Student: The target is a DUF4352 domain-containing protein from Lactobacillales. Its sequence is: MKKIITAGVTVMALTLAGCSNTNTSKNSTKTTVTKKANINTDKTVKINKTSTAYGPLKFKLKSIRYETVENKKSNYTDAEYNISGKLNKKYYRATLNLVLENSGTKPIDLSMGTRTYTVDSGIGFPTHGSTEGGALEEVISTLQPKSKINFPVYLISNNKFTANHLKISFDGLWGPKDMESIADSGSAEIK

The starting design, a 64-residue minibinder, is: MTKYEKNELKFEMFQYFMQLLKEHGDKAKIIKEYYQKVMDAIENDKSYDEIDKLLDELEELLKQ

The two are predicted to dock like this:
Amino acid sequence: MKKIITAGVTVMALTLAGCSNTNTSKNSTKTTVTKKANINTDKTVKINKTSTAYGPLKFKLKSIRYETVENKKSNYTDAEYNISGKLNKKYYRATLNLVLENSGTKPIDLSMGTRTYTVDSGIGFPTHGSTEGGALEEVISTLQPKSKINFPVYLISNNKFTANHLKISFDGLWGPKDMESIADSGSAEIK
Amino acid sequence: MTKYEKNELKFEMFQYFMQLLKEHGDKAKIIKEYYQKVMDAIENDKSYDEIDKLLDELEELLKQ
């Protein structure tokens, strides 16, 4: 436990908020089954464009679903803790329908490293280090050589945005074993 | 742990071990060995105490 603190336990403790629901708080176990977000689809935009290459990676942005989320007196959701702490009661979400392709010969472990999703306005949505919005990647797994995966991503913000010209910046690519570096920092983008 | 909680812990451990490699490059073999032990422990739902024990063992080895 204490050593994990030196590695940023704050995030760890926050992602384990569900564990704190065990057996003690008689009032909070029903938390607000009455508290649910209203999620309204504002529009869906077809894009169907493939990015430039970043090392062995390309992405295809198939579509974007824009949504308005209204939290009825809720503080934040467990699943989005690292970015939900300062979200307004009404905030905006875009679901990026992405496909990632690894055309290389080595497996890539996407849990090793960070990404920033830069939208049309030039604002970046980081996977880590933001409390006012950011990017939440639903599927983090090893991307096998010569393969593609569906890679849905939520971009979340207190302000409206569009992401038709998406850029994804990577701090690097690493393999699943021996901390093997596959690529230095770089980016892939759709113009 | 949930899948995304595991991914967050793996990310934090990756960052920590990258810093160890930077600081103790001459001990890269043992650092990478413990990295794999920690990643396997996370993937196999070992307790935080078990993971902390691995980190304590590595810290002792890095002092030698």
């Amino acid at each position: 436990m204490k050593k994990i603190i030196t590695a940023g336990v704050t995030v760890m403790a926050l992602t384990l908020a569900g564990c704190s629901n065990t057996n003690t708080s008689k009032n909070s176990t029903k938390t607000t089954v009455t508290k649910k977000a209203n999620i309204n689809t504002d529009k869906t935009v077809k894009i169907n464009k493939t990015s430039t290459a970043y090392g062995p990676l390309k992405f295809k942005l198939k579509s974007i679903r824009y949504e308005t989320v209204e939290n009825k007196k809720s503080n934040y959701t467990d699943a989005e803790y690292n970015i939900s702490g300062k979200l307004n009661k009404k905030y905006y979400r875009a679901t990026l329908n992405l496909v990632l392709e690894n055309s290389g010969t080595k497996p890539i472990d996407l849990s090793m490293g960070t990404r920033t999703y830069t939208v049309d306005s030039g604002i970046g949505f980081p996977t880590h280090g933001s409390t006012e919005g950011g990017a939440l990647e639903e599927v983090i797994s090893t991307l096998q050589p010569k393969s593609k995966i569906n890679f849905p991503v939520y971009l979340i913000s207190n302000n409206k945005f569009t992401a038709n010209h998406l850029k994804i910046s990577f701090d690097g690519l690493w393999g699943p074993k021996d901390m093997e570096s596959i690529a230095d920092s770089g980016s892939a983008e759709i113009k | 742990m949930t899948k995304y909680e595991k991914n967050e812990l793996k990310f934090e451990m990756f960052q920590y071990f990258m810093q160890l490699l930077k600081e103790h490059g001459d001990k890269a073999k043992i650092i990478k060995e413990y990295y794999q032990k920690v990643m396997d422990a996370i993937e196999n739902d070992k307790s935080y105490d078990e993971i902390d024990k691995l980190l304590d063992e590595l810290e002792e080895l890095l002092k030698q």

Where does it sit?

Tutor: Its helices lie against several target loops and the target's hydrophobic N-terminal stretch. All structures and outcomes here are computed rather than measured, so real binding may differ.

Student: What does F11L, in the binder's first helix, do?

Tutor: It ranks better and becomes the template, the design that further mutations are made in and compared with. Leucine rests against target G113, T114 and H128, as phenylalanine does, while binder Y4 gains a hydrogen bond to target N82. Leucine may simply fit this surface more comfortably.

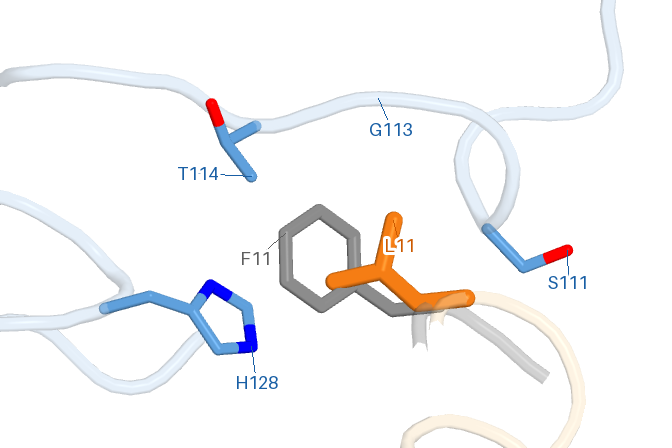
F11L beside target S111, G113, T114 and H128, with the old side chain gray, the new one orange and target residues blue. Each close-up shows one of several predicted models, with close polar atoms joined by dashes; the description keeps to bonds found in a majority of the models.

Student: And F14R, a turn further along?

Tutor: Predicted binding is greatly reduced. Binder F14 nestles among target M112, W174 and M179, whereas the arginine variant cannot be placed reliably. A charge is probably costly in that hydrophobic cluster.

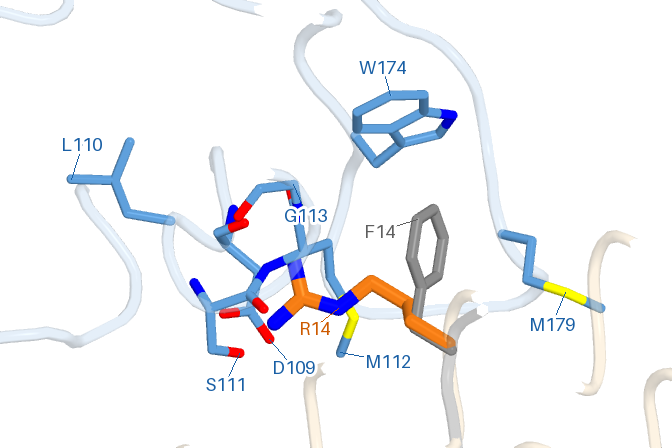
F14R laid onto the template's pose, near target M112, W174 and M179.

Student: What about Y48R, in the third helix?

Tutor: It ranks about the same, so the template stays. Tyrosine touches target I4, while arginine finds no lasting partner, and binder K10 loses its hydrogen bond to target S111. Both contacts seem dispensable.

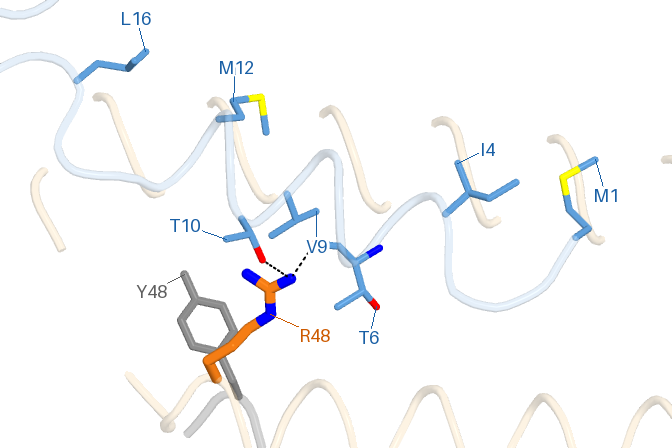
Y48R with target M1, I4 and M12.

Student: How does a trial pairing E12Q in the first helix with D52S in the third fare?

Tutor: Predicted binding is essentially unchanged, and neither is kept. Binder position 12 goes from grazing target I4 and I5 to grazing G8, and serine drops the aspartate's hydrogen bond to the target M1 backbone. The binder shifts, losing its Y4 and K10 hydrogen bonds at no evident net cost.

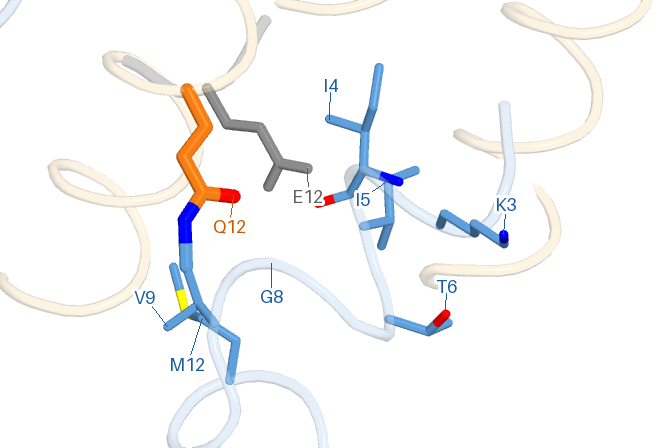
E12Q near target I4, I5 and G8.

Student: Does L55E, in the third helix, change anything?

Tutor: It is predicted to be harmless, but is not adopted. Leucine leans on target K3; glutamate meets target I5 in a shifted pose. This region appears accommodating.

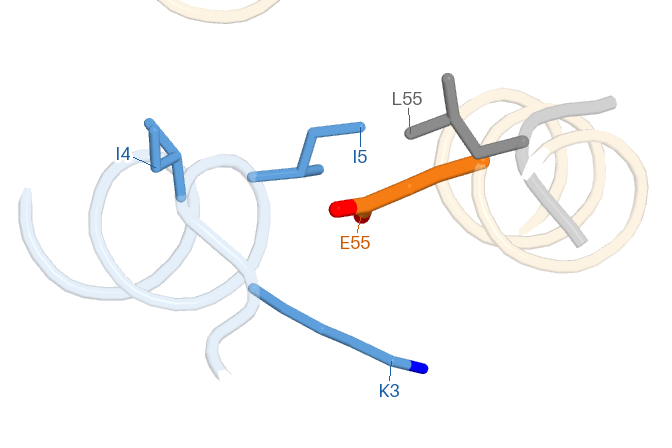
L55E alongside target K3, I4 and I5.

Student: What happens with F17I, in the first helix?

Tutor: It underperforms badly in silico. Isoleucine still touches target M179, but binder M39 loses target M112, and the hydrogen bonds from binder Y4 and K10 disappear. Perhaps a flat ring supports the surrounding interface as a shorter, branched side chain cannot.

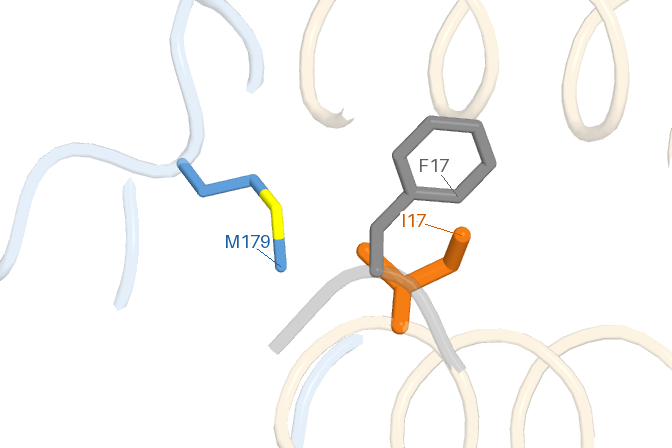
F17I next to target M179.

Student: And E5I, near the start of that helix?

Tutor: It ranks level with the template, which stays. Glutamate only brushes target M12, and isoleucine makes no consistent contact, so there is apparently little to lose.

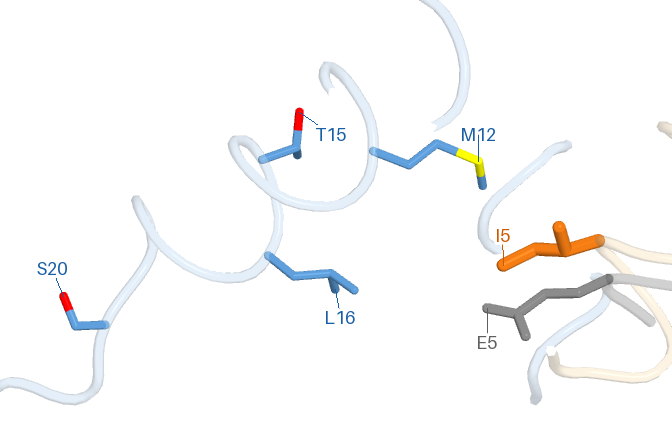
E5I with target M12, T15 and L16.

Student: What does shortening a side chain with E12D do?

Tutor: Predicted binding is about the same, so glutamate remains. Faint contacts move from target I4 and I5 to V9 and T10, and binder Y4 loses its bond to target N82. Position 12 again looks peripheral.

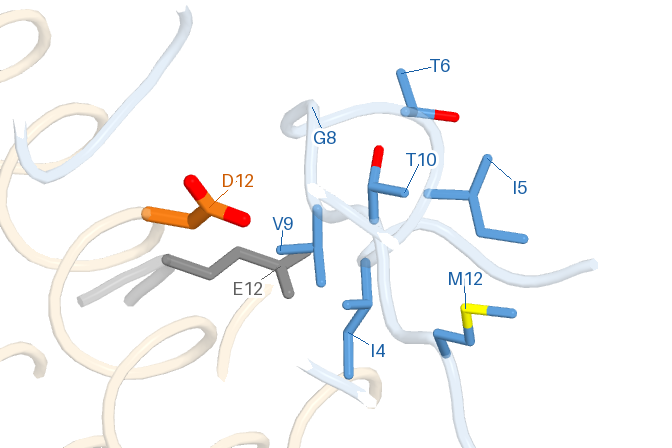
E12D near target I4, I5, V9 and T10.

Student: How about Y35F and M39I together, in the second helix?

Tutor: This variant outperforms the template in silico, and both mutations join F11L. The partners stay the same: target M112 and M179 for position 35, and M112 for position 39. Shedding a hydroxyl and using a less flexible side chain may suit these nonpolar methionines, but neither mutation can be credited alone.

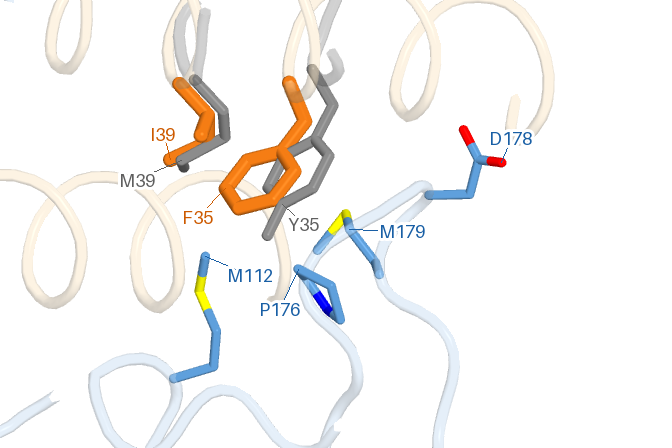
Y35F and M39I beside target M112, P176, D178 and M179.

Student: What if position 11 takes a ring again, with L11Y?

Tutor: It ranks about the same, and leucine stays. Tyrosine keeps target G113, T114 and H128 as the pose shifts. Among other changes, binder K32 trades target D178 for a salt bridge to E180, and binder E8 stops pressing against target H128. Since tyrosine is tolerated, size alone cannot explain leucine's earlier advantage.

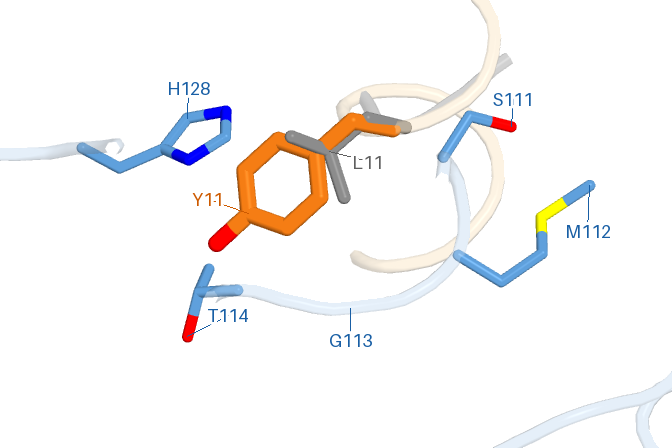
L11Y against target G113, T114 and H128.

Student: And its neighbour, K10H?

Tutor: That is a far poorer predicted binder. Lysine makes a salt bridge to target D109 and a hydrogen bond to S111; histidine merely lies against S111 and M112. The pose moves, and binder I39 loses target M112. Shorter and mostly neutral, histidine probably cannot replace the charge pairing.

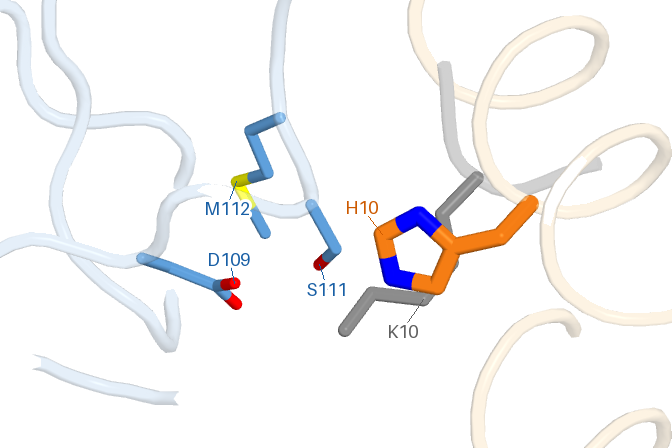
K10H with target D109, S111 and M112.

Student: What comes of E8I, also in the first helix?

Tutor: It is predicted to be harmful. Glutamate lies against target H128 and hydrogen-bonds to it, whereas isoleucine holds no stable contact. That histidine seems to favor a polar partner.

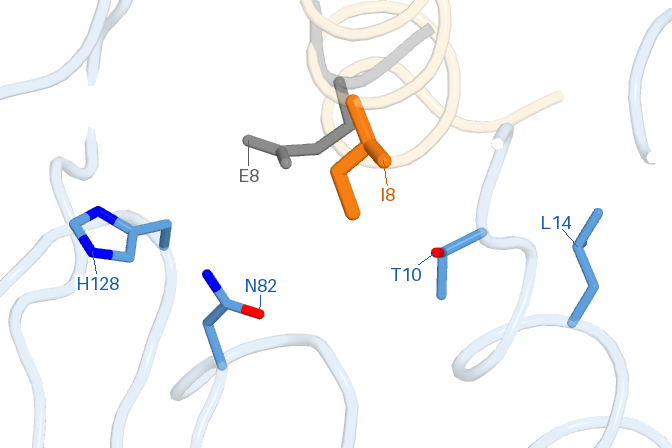
E8I near target N82 and H128.

Student: Returning to position 17, how does F17Y do?

Tutor: Predicted binding is practically unchanged, so phenylalanine stays. Tyrosine retains target M179, though binder M18 and L21 lose it, while binder K32 and Q36 gain polar contacts around target K177, D178 and E180. This fits a preference for an aromatic ring.

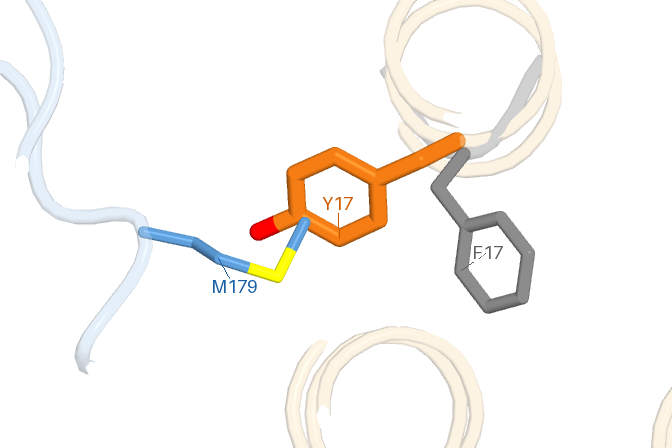
F17Y beside target M179.

Student: And L21A, a turn beyond it?

Tutor: It ranks far worse. Leucine sits against target M179, which alanine hardly reaches; the binder shifts, and its Y4 meets target L136. Because F17Y loses the L21 contact harmlessly, leucine's bulk may also matter for supporting the binder's own helices.

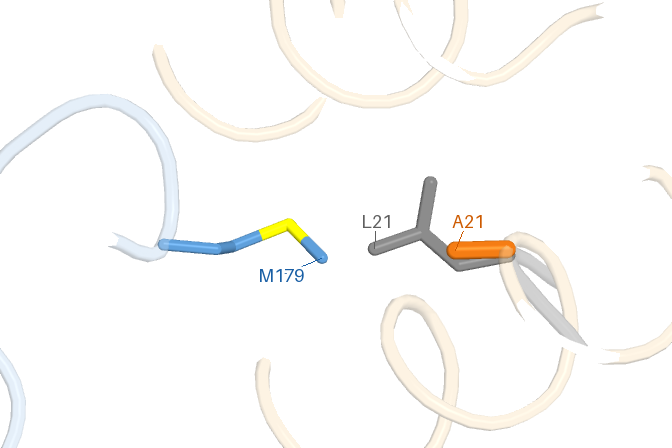
L21A next to target M179.

Student: What about N7R, earlier in that helix?

Tutor: Predicted binding is improved, and the mutation enters the template. Asparagine touches target S111 and I140, bonding to the I140 backbone. Arginine keeps S111, meets V139 and hydrogen-bonds to the backbones of E137 and E138. In the shifted pose, target E138 gains a salt bridge from binder K3 and a hydrogen bond from binder Y4, while binder K10 now touches target S111 without bonding. Arginine's reach plausibly enables this network.

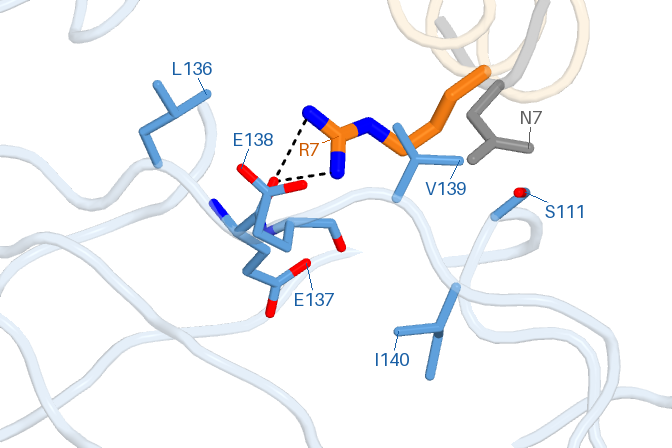
N7R with target S111, E137, E138, V139 and I140.

Student: Which design ranks best overall?

Tutor: The one carrying N7R, F11L, Y35F and M39I. It ranks far better than the start, and its interface is predicted with confidence. Its sequence is: MTKYEKRELKLEMFQYFMQLLKEHGDKAKIIKEYFQKVIDAIENDKSYDEIDKLLDELEELLKQ

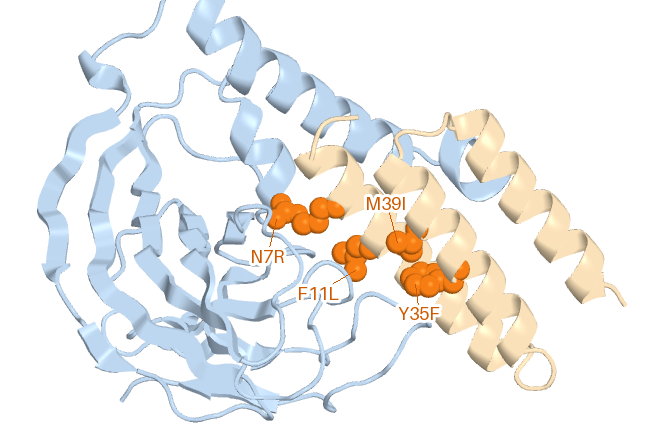
The whole final complex, with the target pale blue, the binder pale orange and side chains differing from the start as orange spheres.

Student: So what does this target want from a binder?

Tutor: The predictions favor a hydrophobic face over target M112, W174 and M179. On the binder, that means phenylalanine at 14, an aromatic ring at 17, leucine's bulk at 21, and F35 together with I39. Leucine or tyrosine at 11 suits the surface around target G113, T114 and H128.

They also favor polar anchors around that face: lysine at 10 for target D109, glutamate at 8 for target H128, and arginine at 7 for the target backbone at E137 and E138. Binder positions 5, 12, 48, 52 and 55, facing the target's N-terminal stretch, tolerate the mutations tried without benefit. The changes to avoid, by these predictions, are a charge at 14, losing the ring at 17, trimming 21, and giving up the polar pairings at 8 and 10.